The starting design was a 123-residue nanobody (VHH) modelled against the bacterial UPF0235 protein J7497_12175. All structures and binding effects described here were computed, not measured.

Target sequence: MAHENIRGNILNVRVTPRASSNRIQVIEQPDGTQLIRVYVTVPPEDGKANDAVIKLLAKELDIAQSSLTILSGHTSRNKKIRML

Starting nanobody: QVKLEESGGGSVQAGGSLRLSCAASGHIYSNSLMGWFRQVPGKEREGVARIFVGNGGTWYADSVRDRFTISQDNAKNTVYLQMNSLKLEDTAIYYCTLISFDANSPDGISKVWGQGTQVTVSS

This is the structural model for those sequences.
């Protein structure tokens, strides 16, 4: 069954730091997947953007920040984030 | 549009139990979050429990952890909240919610709320 080897729901996130506002935009891609664009006002250095992305997603999804794990892209604007 | 219908609220003495149900009428995507918020008049609403429809992962507020259990029956598009060891401070209106990623939403997130069901815990 596909569930046996599937990681939890994994978000494909593109981060824009130093944005004018904190916000989320969802883009449907041609292959049927979703790109989650996350805009944060903080600068990118010293993990500030990562912290802001987690805070914003947790707030909008009404879940704890600990329910979100950055799986890859810790130093990239393109991140994979697991929701559990 | 999906509709959410809550049931199972009521009055109970402290230490007692209640089970809330939330039935969704319509299509629920596997990348959605269902769950419960509660609100006491005059206070901000509080997230209680969430379940991820796709894999059943759960989250609980610290105030209810180990007393409340959220579960789902995907065949019935229904989420349950089992509330045990109820306390006076659990008295609130409980709202079922559905949260989804939505490309057509200006905020990227679509939220649907049920009508609310009253839970009253008395000593």
């Amino acid at each position: 069954m596909a569930h046996e080897n599937i990681r939890g729901n994994i978000l494909n996130v593109r981060v824009t730091p130093r944005a004018s506002s904190n916000r989320i935009q969802v883009i449907e891609q041609p292959d049927g997947t979703q790109l989650i664009r996350v805009y944060v006002t903080v600068p990118p250095e010293d993990g500030k953007a990562n912290d802001a992305v987690i805070k914003l997603l947790a707030k909008e999804l009404d879940i704890a920040q600990s329910s979100l794990t950055i799986l890859s892209g810790h130093t990239s604007r393109n991140k994979k984030i697991r929701m559990l | 549009q999906v509709k959410l219908e809550e049931s199972g609220g009521g009055s109970v003495q402290a230490g007692g139990s209640l089970r809330l149900s939330c039935a969704a009428s319509g299509h629920i995507y596997s990348n959605s979050l269902m769950g419960w918020f509660r609100q006491v008049p005059g206070k901000e609403r509080e997230g209680v429990a969430r379940i991820f429809v796709g894999n059943g992962g759960t989250w609980y507020a610290d105030s209810v952890r180990d007393r409340f259990t959220i579960s789902q029956d995907n065949a019935k598009n229904t989420v349950y909240l089992q509330m045990n060891s109820l306390k006076l401070e659990d008295t609130a209106i409980y709202y079922c919610t559905l949260i989804s990623f939505d490309a057509n939403s200006p905020d990227g997130i679509s939220k649907v709320w049920g009508q609310g069901t009253q839970v009253t815990v008395s000593s």

Residues are numbered sequentially along each chain, not by an antibody scheme. The binder's CDR3 placed F101 in a hydrophobic patch formed by target L11, V26, I36, L61 and M83. Around it, A103 lay against target V26 and E28, I99 against L61 and D62, and I109 against E60. Target D62 also formed a salt bridge with binder K111 and met the framework residue F37. In CDR1, N31 hydrogen-bonded to target Q34 and L33 rested on target L61. In CDR2, F52 covered target N9 and M83, and W59 met target A64.

## Trial 1: N55->D

The CDR2 mutation N55->D was predicted to be beneficial. N55 had only grazed target G8 and N9, whereas D55 settled against G8. Binder F52 also reached G8, and F101 added target L57. Since the two side chains are nearly the same size, the gain may have come from a small reseating of the interface. This variant became the best design so far.

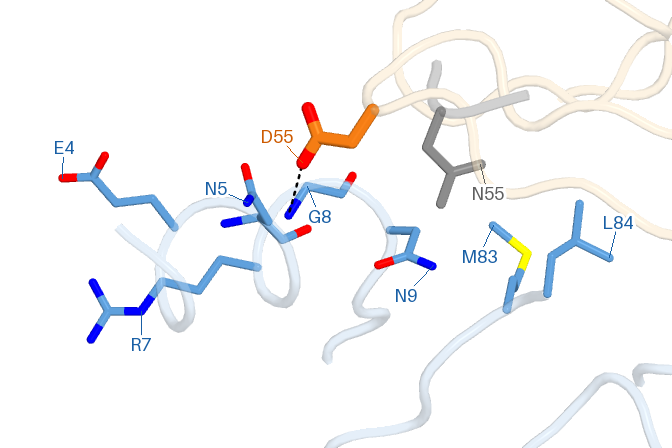
N55->D near target R7, G8 and N9, with the old side chain in gray, the new one in orange and target residues in blue. Here and below, any dashes link polar atoms that lie close in one sampled model; the discussion ignores those that don't recur across predictions.

## Trial 2: G57->L and K111->H

With G57->L in CDR2 and K111->H in CDR3, predicted binding was reduced. The new leucine made firmer contact with target L84. H111 kept the hydrogen bond to the backbone of target E60 but lost the salt bridge to D62, as expected of a shorter, mostly uncharged side chain. Binder L33 also left target L61, and F52 left target G8. The missing charge pair was a plausible cost, though neither mutation was isolated. Both were dropped.

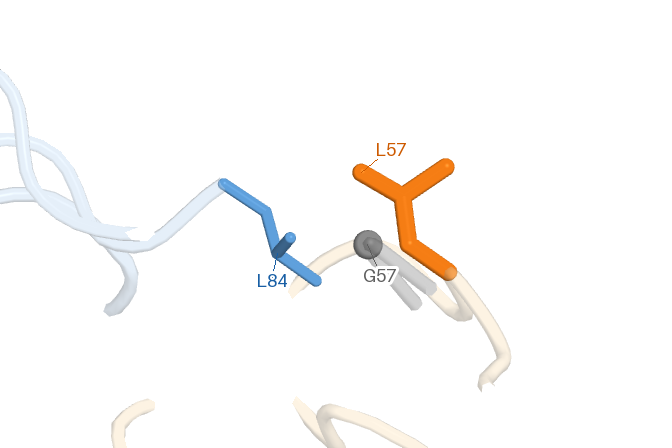
Binder G57->L beside target L84.

## Trial 3: P106->R

P106->R in CDR3 was predicted to be neutral. Proline and arginine alike only brushed target I24, which suggested that the position was too peripheral for added length or charge to matter. P106 stayed.

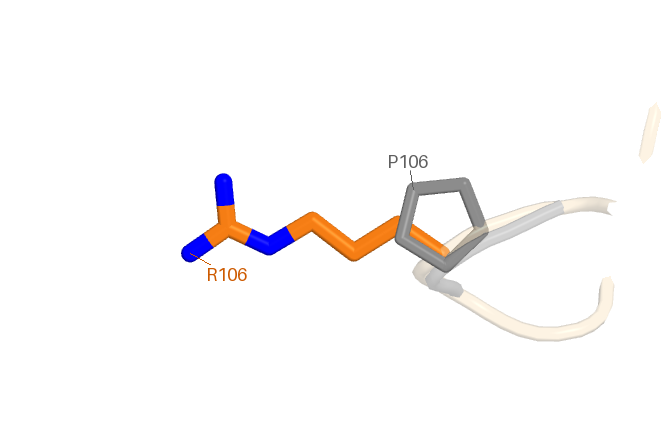
P106->R, with no target residue near enough to be drawn.

## Trial 4: D55->N and I99->T

Combining the reversion D55->N with I99->T in CDR3 left predicted binding essentially unchanged. N55 gave up target G8, and the smaller T99 held target L61 but not D62. Binder F101 lost target L57 and I109 lost target E60, while F52 gained target L84. These contacts, mostly losses, did not explain the even result, and the benefit of D55 may depend on its context. D55 and I99 were retained.

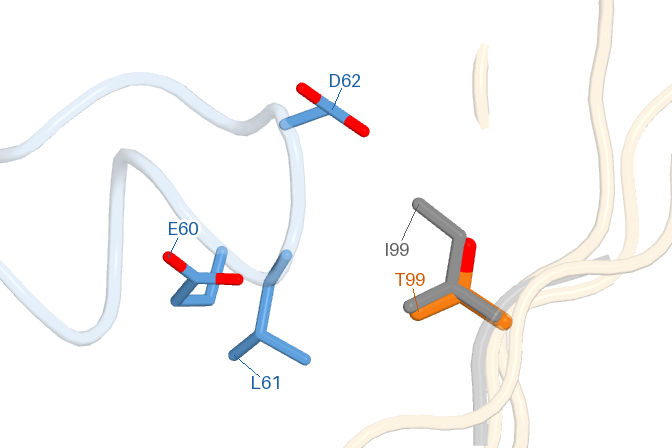
I99->T beside target E60, L61 and D62.

## Trial 5: L33->Y and F101->W

L33->Y in CDR1 together with F101->W in CDR3 made the design far less likely to bind, by the model. L33 had rested on target L61 and L84, while F101 had filled the hydrophobic patch and made a backbone hydrogen bond to target Q34. The variant could not be placed reliably, so its contacts were unknown. Enlarging two side chains that shared target L61 may have crowded the interface. Neither was kept.

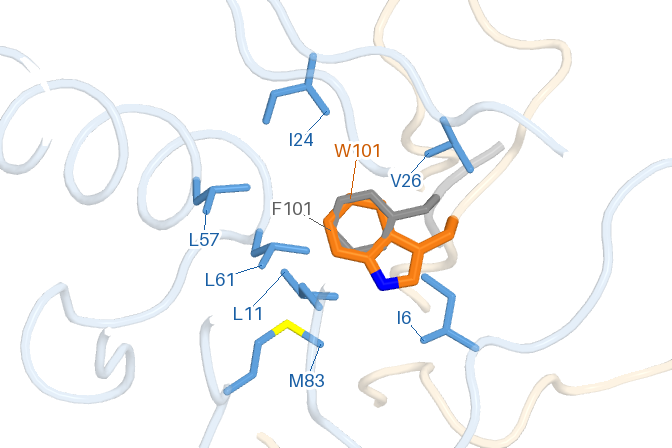
F101->W among target L11, V26, L57, L61 and M83.

## Trial 6: F101->L and D102->Y

The adjacent CDR3 mutations F101->L and D102->Y were computed to be strongly unfavorable. L101 merely skimmed the patch that phenylalanine had filled, and the backbone hydrogen bond to target Q34 disappeared. Y102 stayed at the fringe, near target V26 and Q34, and binder W59 picked up target A64. Looser central packing probably contributed, but this pair could not apportion the loss. Both were discarded.

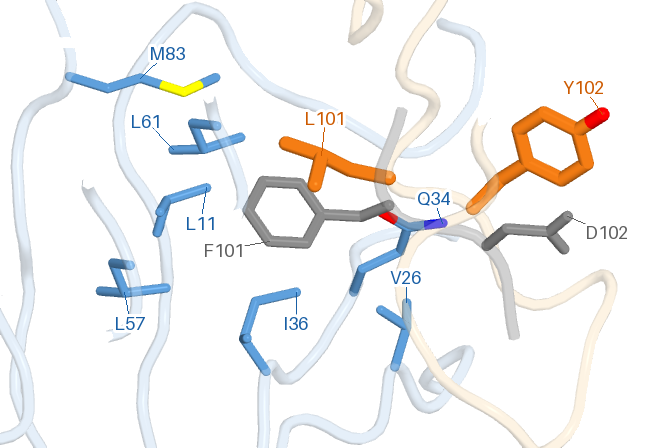
F101->L and D102->Y with target L11, V26, Q34, I36, L57, L61 and M83.

## Trial 7: T58->M and D102->Y

Pairing T58->M in CDR2 with D102->Y gave a design predicted to bind much worse. M58 lost threonine's faint contact with target L84, Y102 only grazed target V26 as aspartate had, and F101 slipped off target L57. Such small changes hardly accounted for the drop. D102->Y had now appeared in two large losses, making it a suspect without proving it responsible. The pair was set aside.

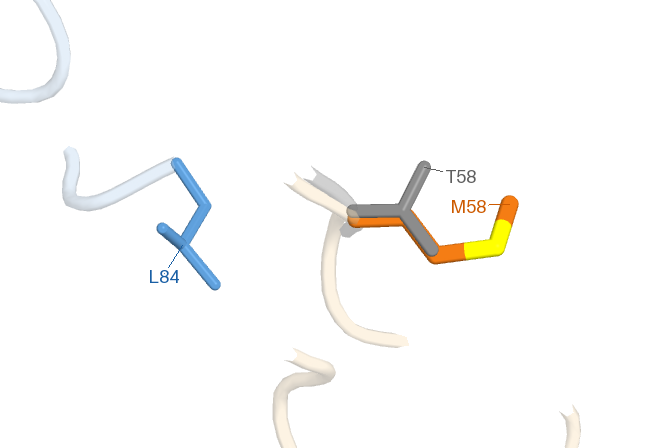
T58->M near target L84.

## Trial 8: D107->G

After D107->G in CDR3, predicted binding was about the same. Either residue made only glancing contact with target I24, so the carboxylate appeared to contribute little. The mutation was not adopted.

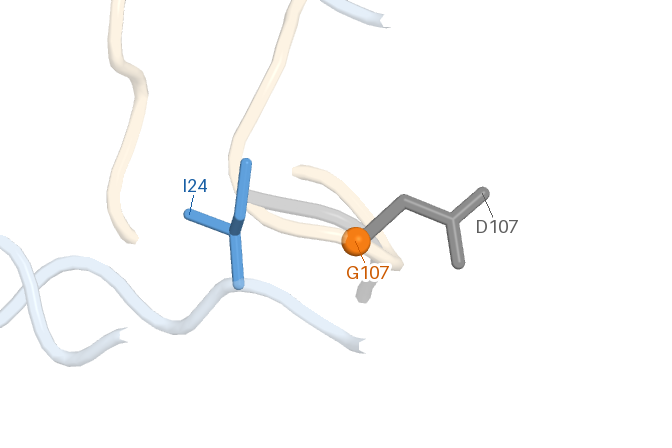
D107->G near target I24.

## Trial 9: L33->A and G108->L

L33->A in CDR1 and G108->L in CDR3 were together predicted to be highly deleterious. No dependable bound arrangement emerged. Alanine removed most of a side chain that had lain on target L61 and L84, while leucine added bulk where glycine had passed close to target I24 and V26. A cavity, a distorted loop or both could have been responsible. L33 and G108 remained.

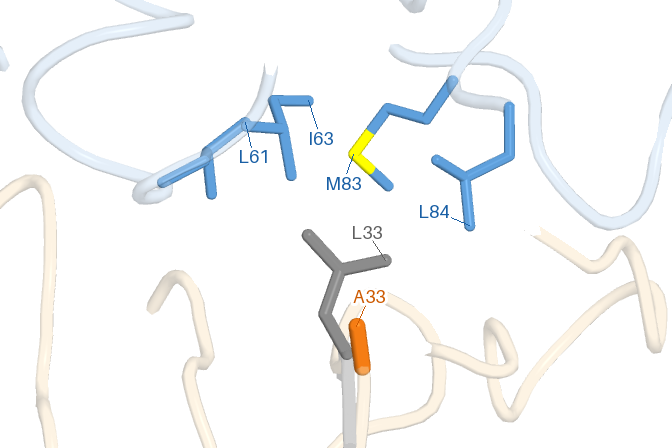
L33->A, with the variant superimposed on the earlier design's pose, beside target L61, I63, M83 and L84.

## Trial 10: R50->K

R50->K in CDR2 left the design about as likely to bind, by the model. Arginine had hydrogen-bonded to the backbone of target L61 and D62, and lysine kept the bond to D62. A long, positively charged donor seemed sufficient here, but with no gain, R50 stayed.

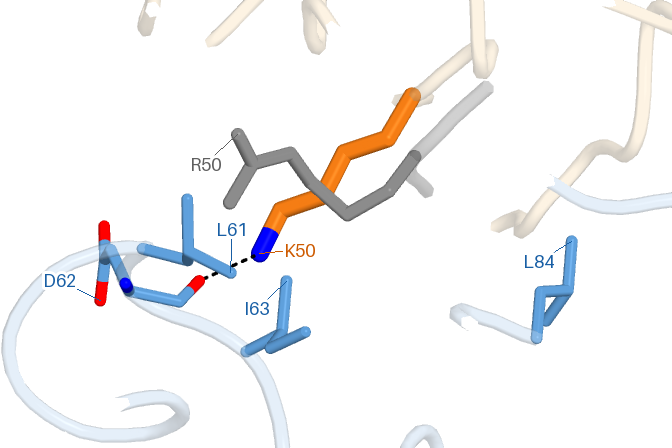
R50->K beside target L61, D62, I63 and L84.

## Trial 11: F101->L

On its own, F101->L was predicted to be deleterious. Leucine preserved packing with target V26, I36 and L61 and the backbone hydrogen bond to Q34, but lost its hold on L11, L57 and M83. The broad aromatic ring apparently spanned the patch better than a branched aliphatic group. The loss was milder than in trial 6, pointing to an added cost from D102->Y there. F101 was retained.

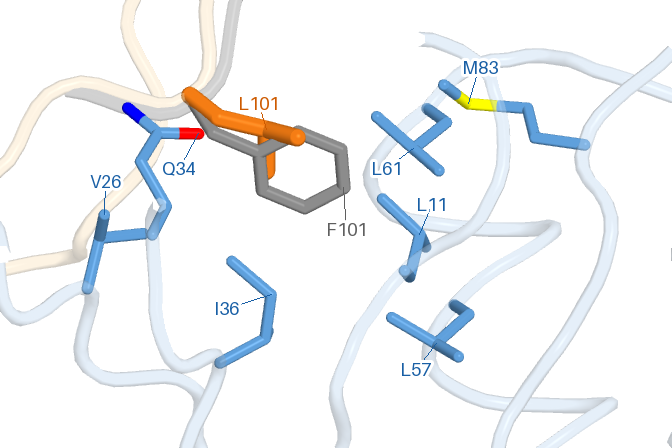
F101->L among target L11, V26, Q34, I36, L57, L61 and M83.

## Trial 12: L33->F and S110->Y

When L33->F in CDR1 was joined by S110->Y in CDR3, predicted binding was sharply reduced. F33 kept target L61 and L84 and added M83, while neither residue at binder position 110 engaged the target consistently. The contacts did not explain the loss. Strain from either larger side chain was possible, and neither was carried forward.

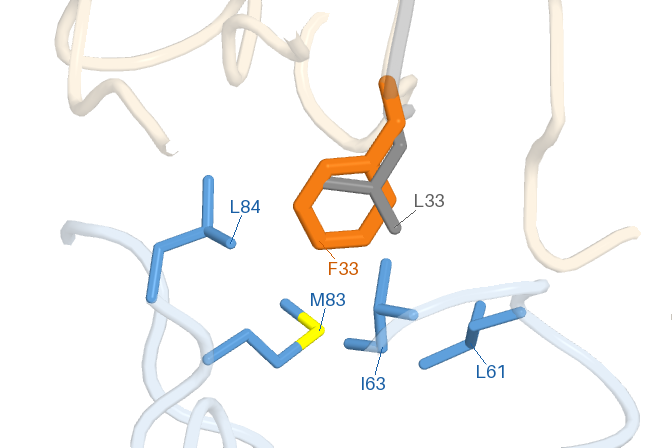
L33->F beside target L61, I63, M83 and L84.

## Trial 13: G108->R

The single CDR3 mutation G108->R was computed to be very unfavorable. Arginine brushed target I24, Q25 and V26 without forming any firm interaction, much as glycine had brushed I24 and V26. The cause may therefore have lain within the loop, since glycine permits backbone angles and tight spacing that other residues do not. That reading would also fit G108->L in trial 9. Glycine was kept.

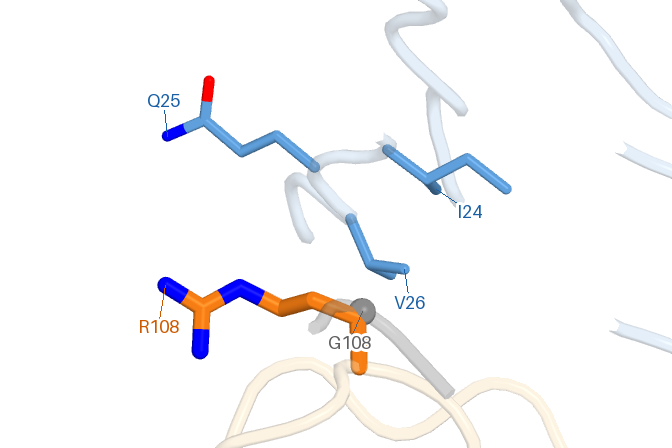
G108->R near target I24, Q25 and V26.

## Trial 14: R50->H and D55->N

A variant carrying R50->H and D55->N, both in CDR2, was predicted to bind worse. H50 leaned on target I63 but lost the hydrogen bonds to the L61 and D62 backbone. N55 traded target G8 for packing and a hydrogen bond with N9. Binder W59 gained target A64 and L84, while F101 lost target L57. Histidine may have been too short to do what arginine and lysine did, but the reversion could also have contributed. Both were dropped.

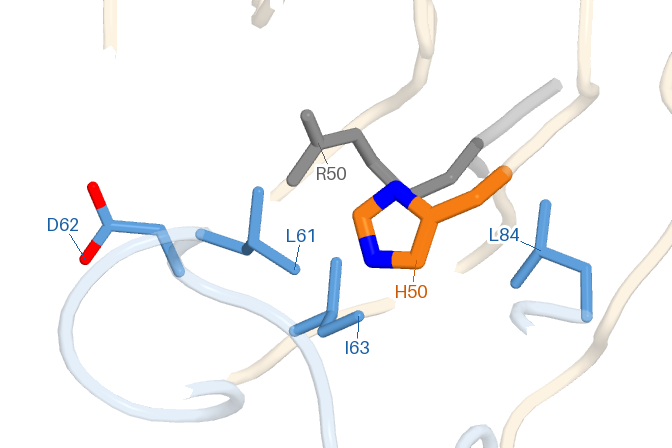
R50->H beside target L61, D62, I63 and L84.

## Trial 15: D107->S

D107->S in CDR3 was computed to be neutral. Serine stayed at the edge of target I24, like aspartate and glycine before it, supporting the view that this position tolerated small residues. The best design so far did not change.

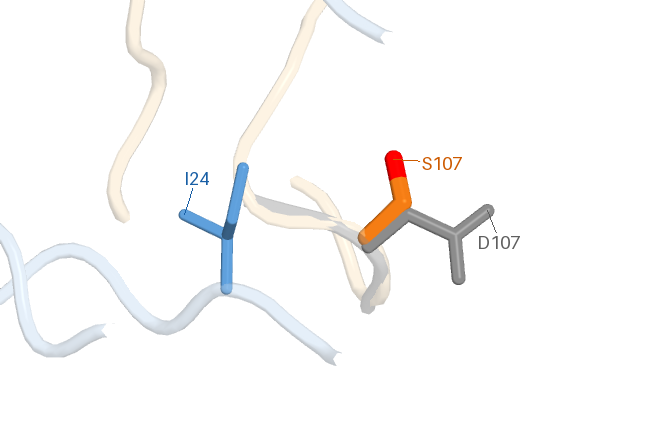
D107->S near target I24.

## Trial 16: F52->T and D107->S

With F52->T in CDR2 alongside D107->S, predicted binding was improved. T52 held target G8 and N9 but released M83, and S107 only grazed target I24 and E60. Elsewhere, binder framework R45 formed a salt bridge with target D62, and R50 gained hydrogen bonds to target S67 and the L84 backbone. Binder L33 left target L61 and L84, and A103 left target E28.

Because D107->S alone had been neutral, F52->T was the likelier driver, although the two may have cooperated. The smaller side chain perhaps let the binder shift so that its arginines found new partners. Both mutations were kept.

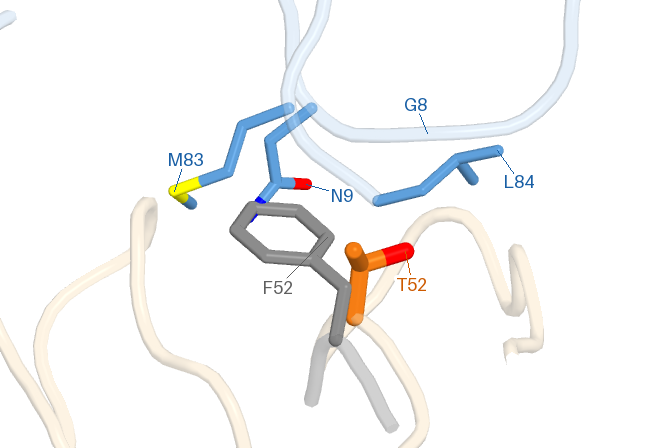
F52->T beside target G8, N9, M83 and L84.

## The final design

The best design overall came from trial 16 and carried F52->T, N55->D and D107->S. It was predicted to bind far better than the starting nanobody, and its interface was modelled with confidence.

Final sequence: QVKLEESGGGSVQAGGSLRLSCAASGHIYSNSLMGWFRQVPGKEREGVARITVGDGGTWYADSVRDRFTISQDNAKNTVYLQMNSLKLEDTAIYYCTLISFDANSPSGISKVWGQGTQVTVSS

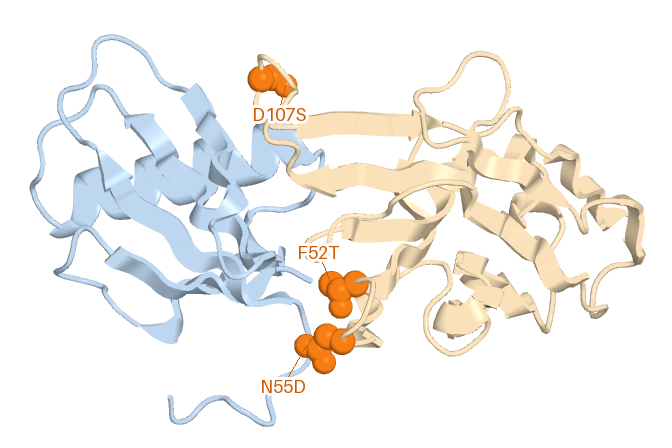
The whole final complex, with the target in pale blue, the binder in pale orange and side chains that differ from the start as orange spheres.

## What this target wants from a binder

The predictions favored a closely fitted hydrophobic centre. Binder F101 spanned target L11, V26, I36, L57, L61 and M83, and leucine covered less of that surface. Modest nonpolar side chains surrounded it in the final design, with L33 on target M83, I99 on L61, A103 on V26, and I109 on E60 and L61. Target Q34 was held by binder N31 and the F101 backbone.

Along the target's acidic stretch at E60 and D62 and its neighbours, the predictions favored long, positively charged donors. Binder R45 paired with target D62, K111 bonded to the E60 backbone, and R50 reached S67 and the L84 backbone. Lysine was tolerated at binder position 50 when tested, whereas histidine at 50 or 111 appeared only in unfavorable pairs. Against the target's G8 and N9, the small polar T52 and D55 were preferred, while binder positions 106 and 107 accepted the substitutions tried.

The clearest things to avoid, by the model, were shrinking F101 to leucine and placing a large side chain at binder position 108, with D102->Y a probable addition. Every replacement of L33, as well as F101->W, accompanied a large predicted loss, but always with another mutation, so keeping L33 and avoiding tryptophan at 101 remain precautions.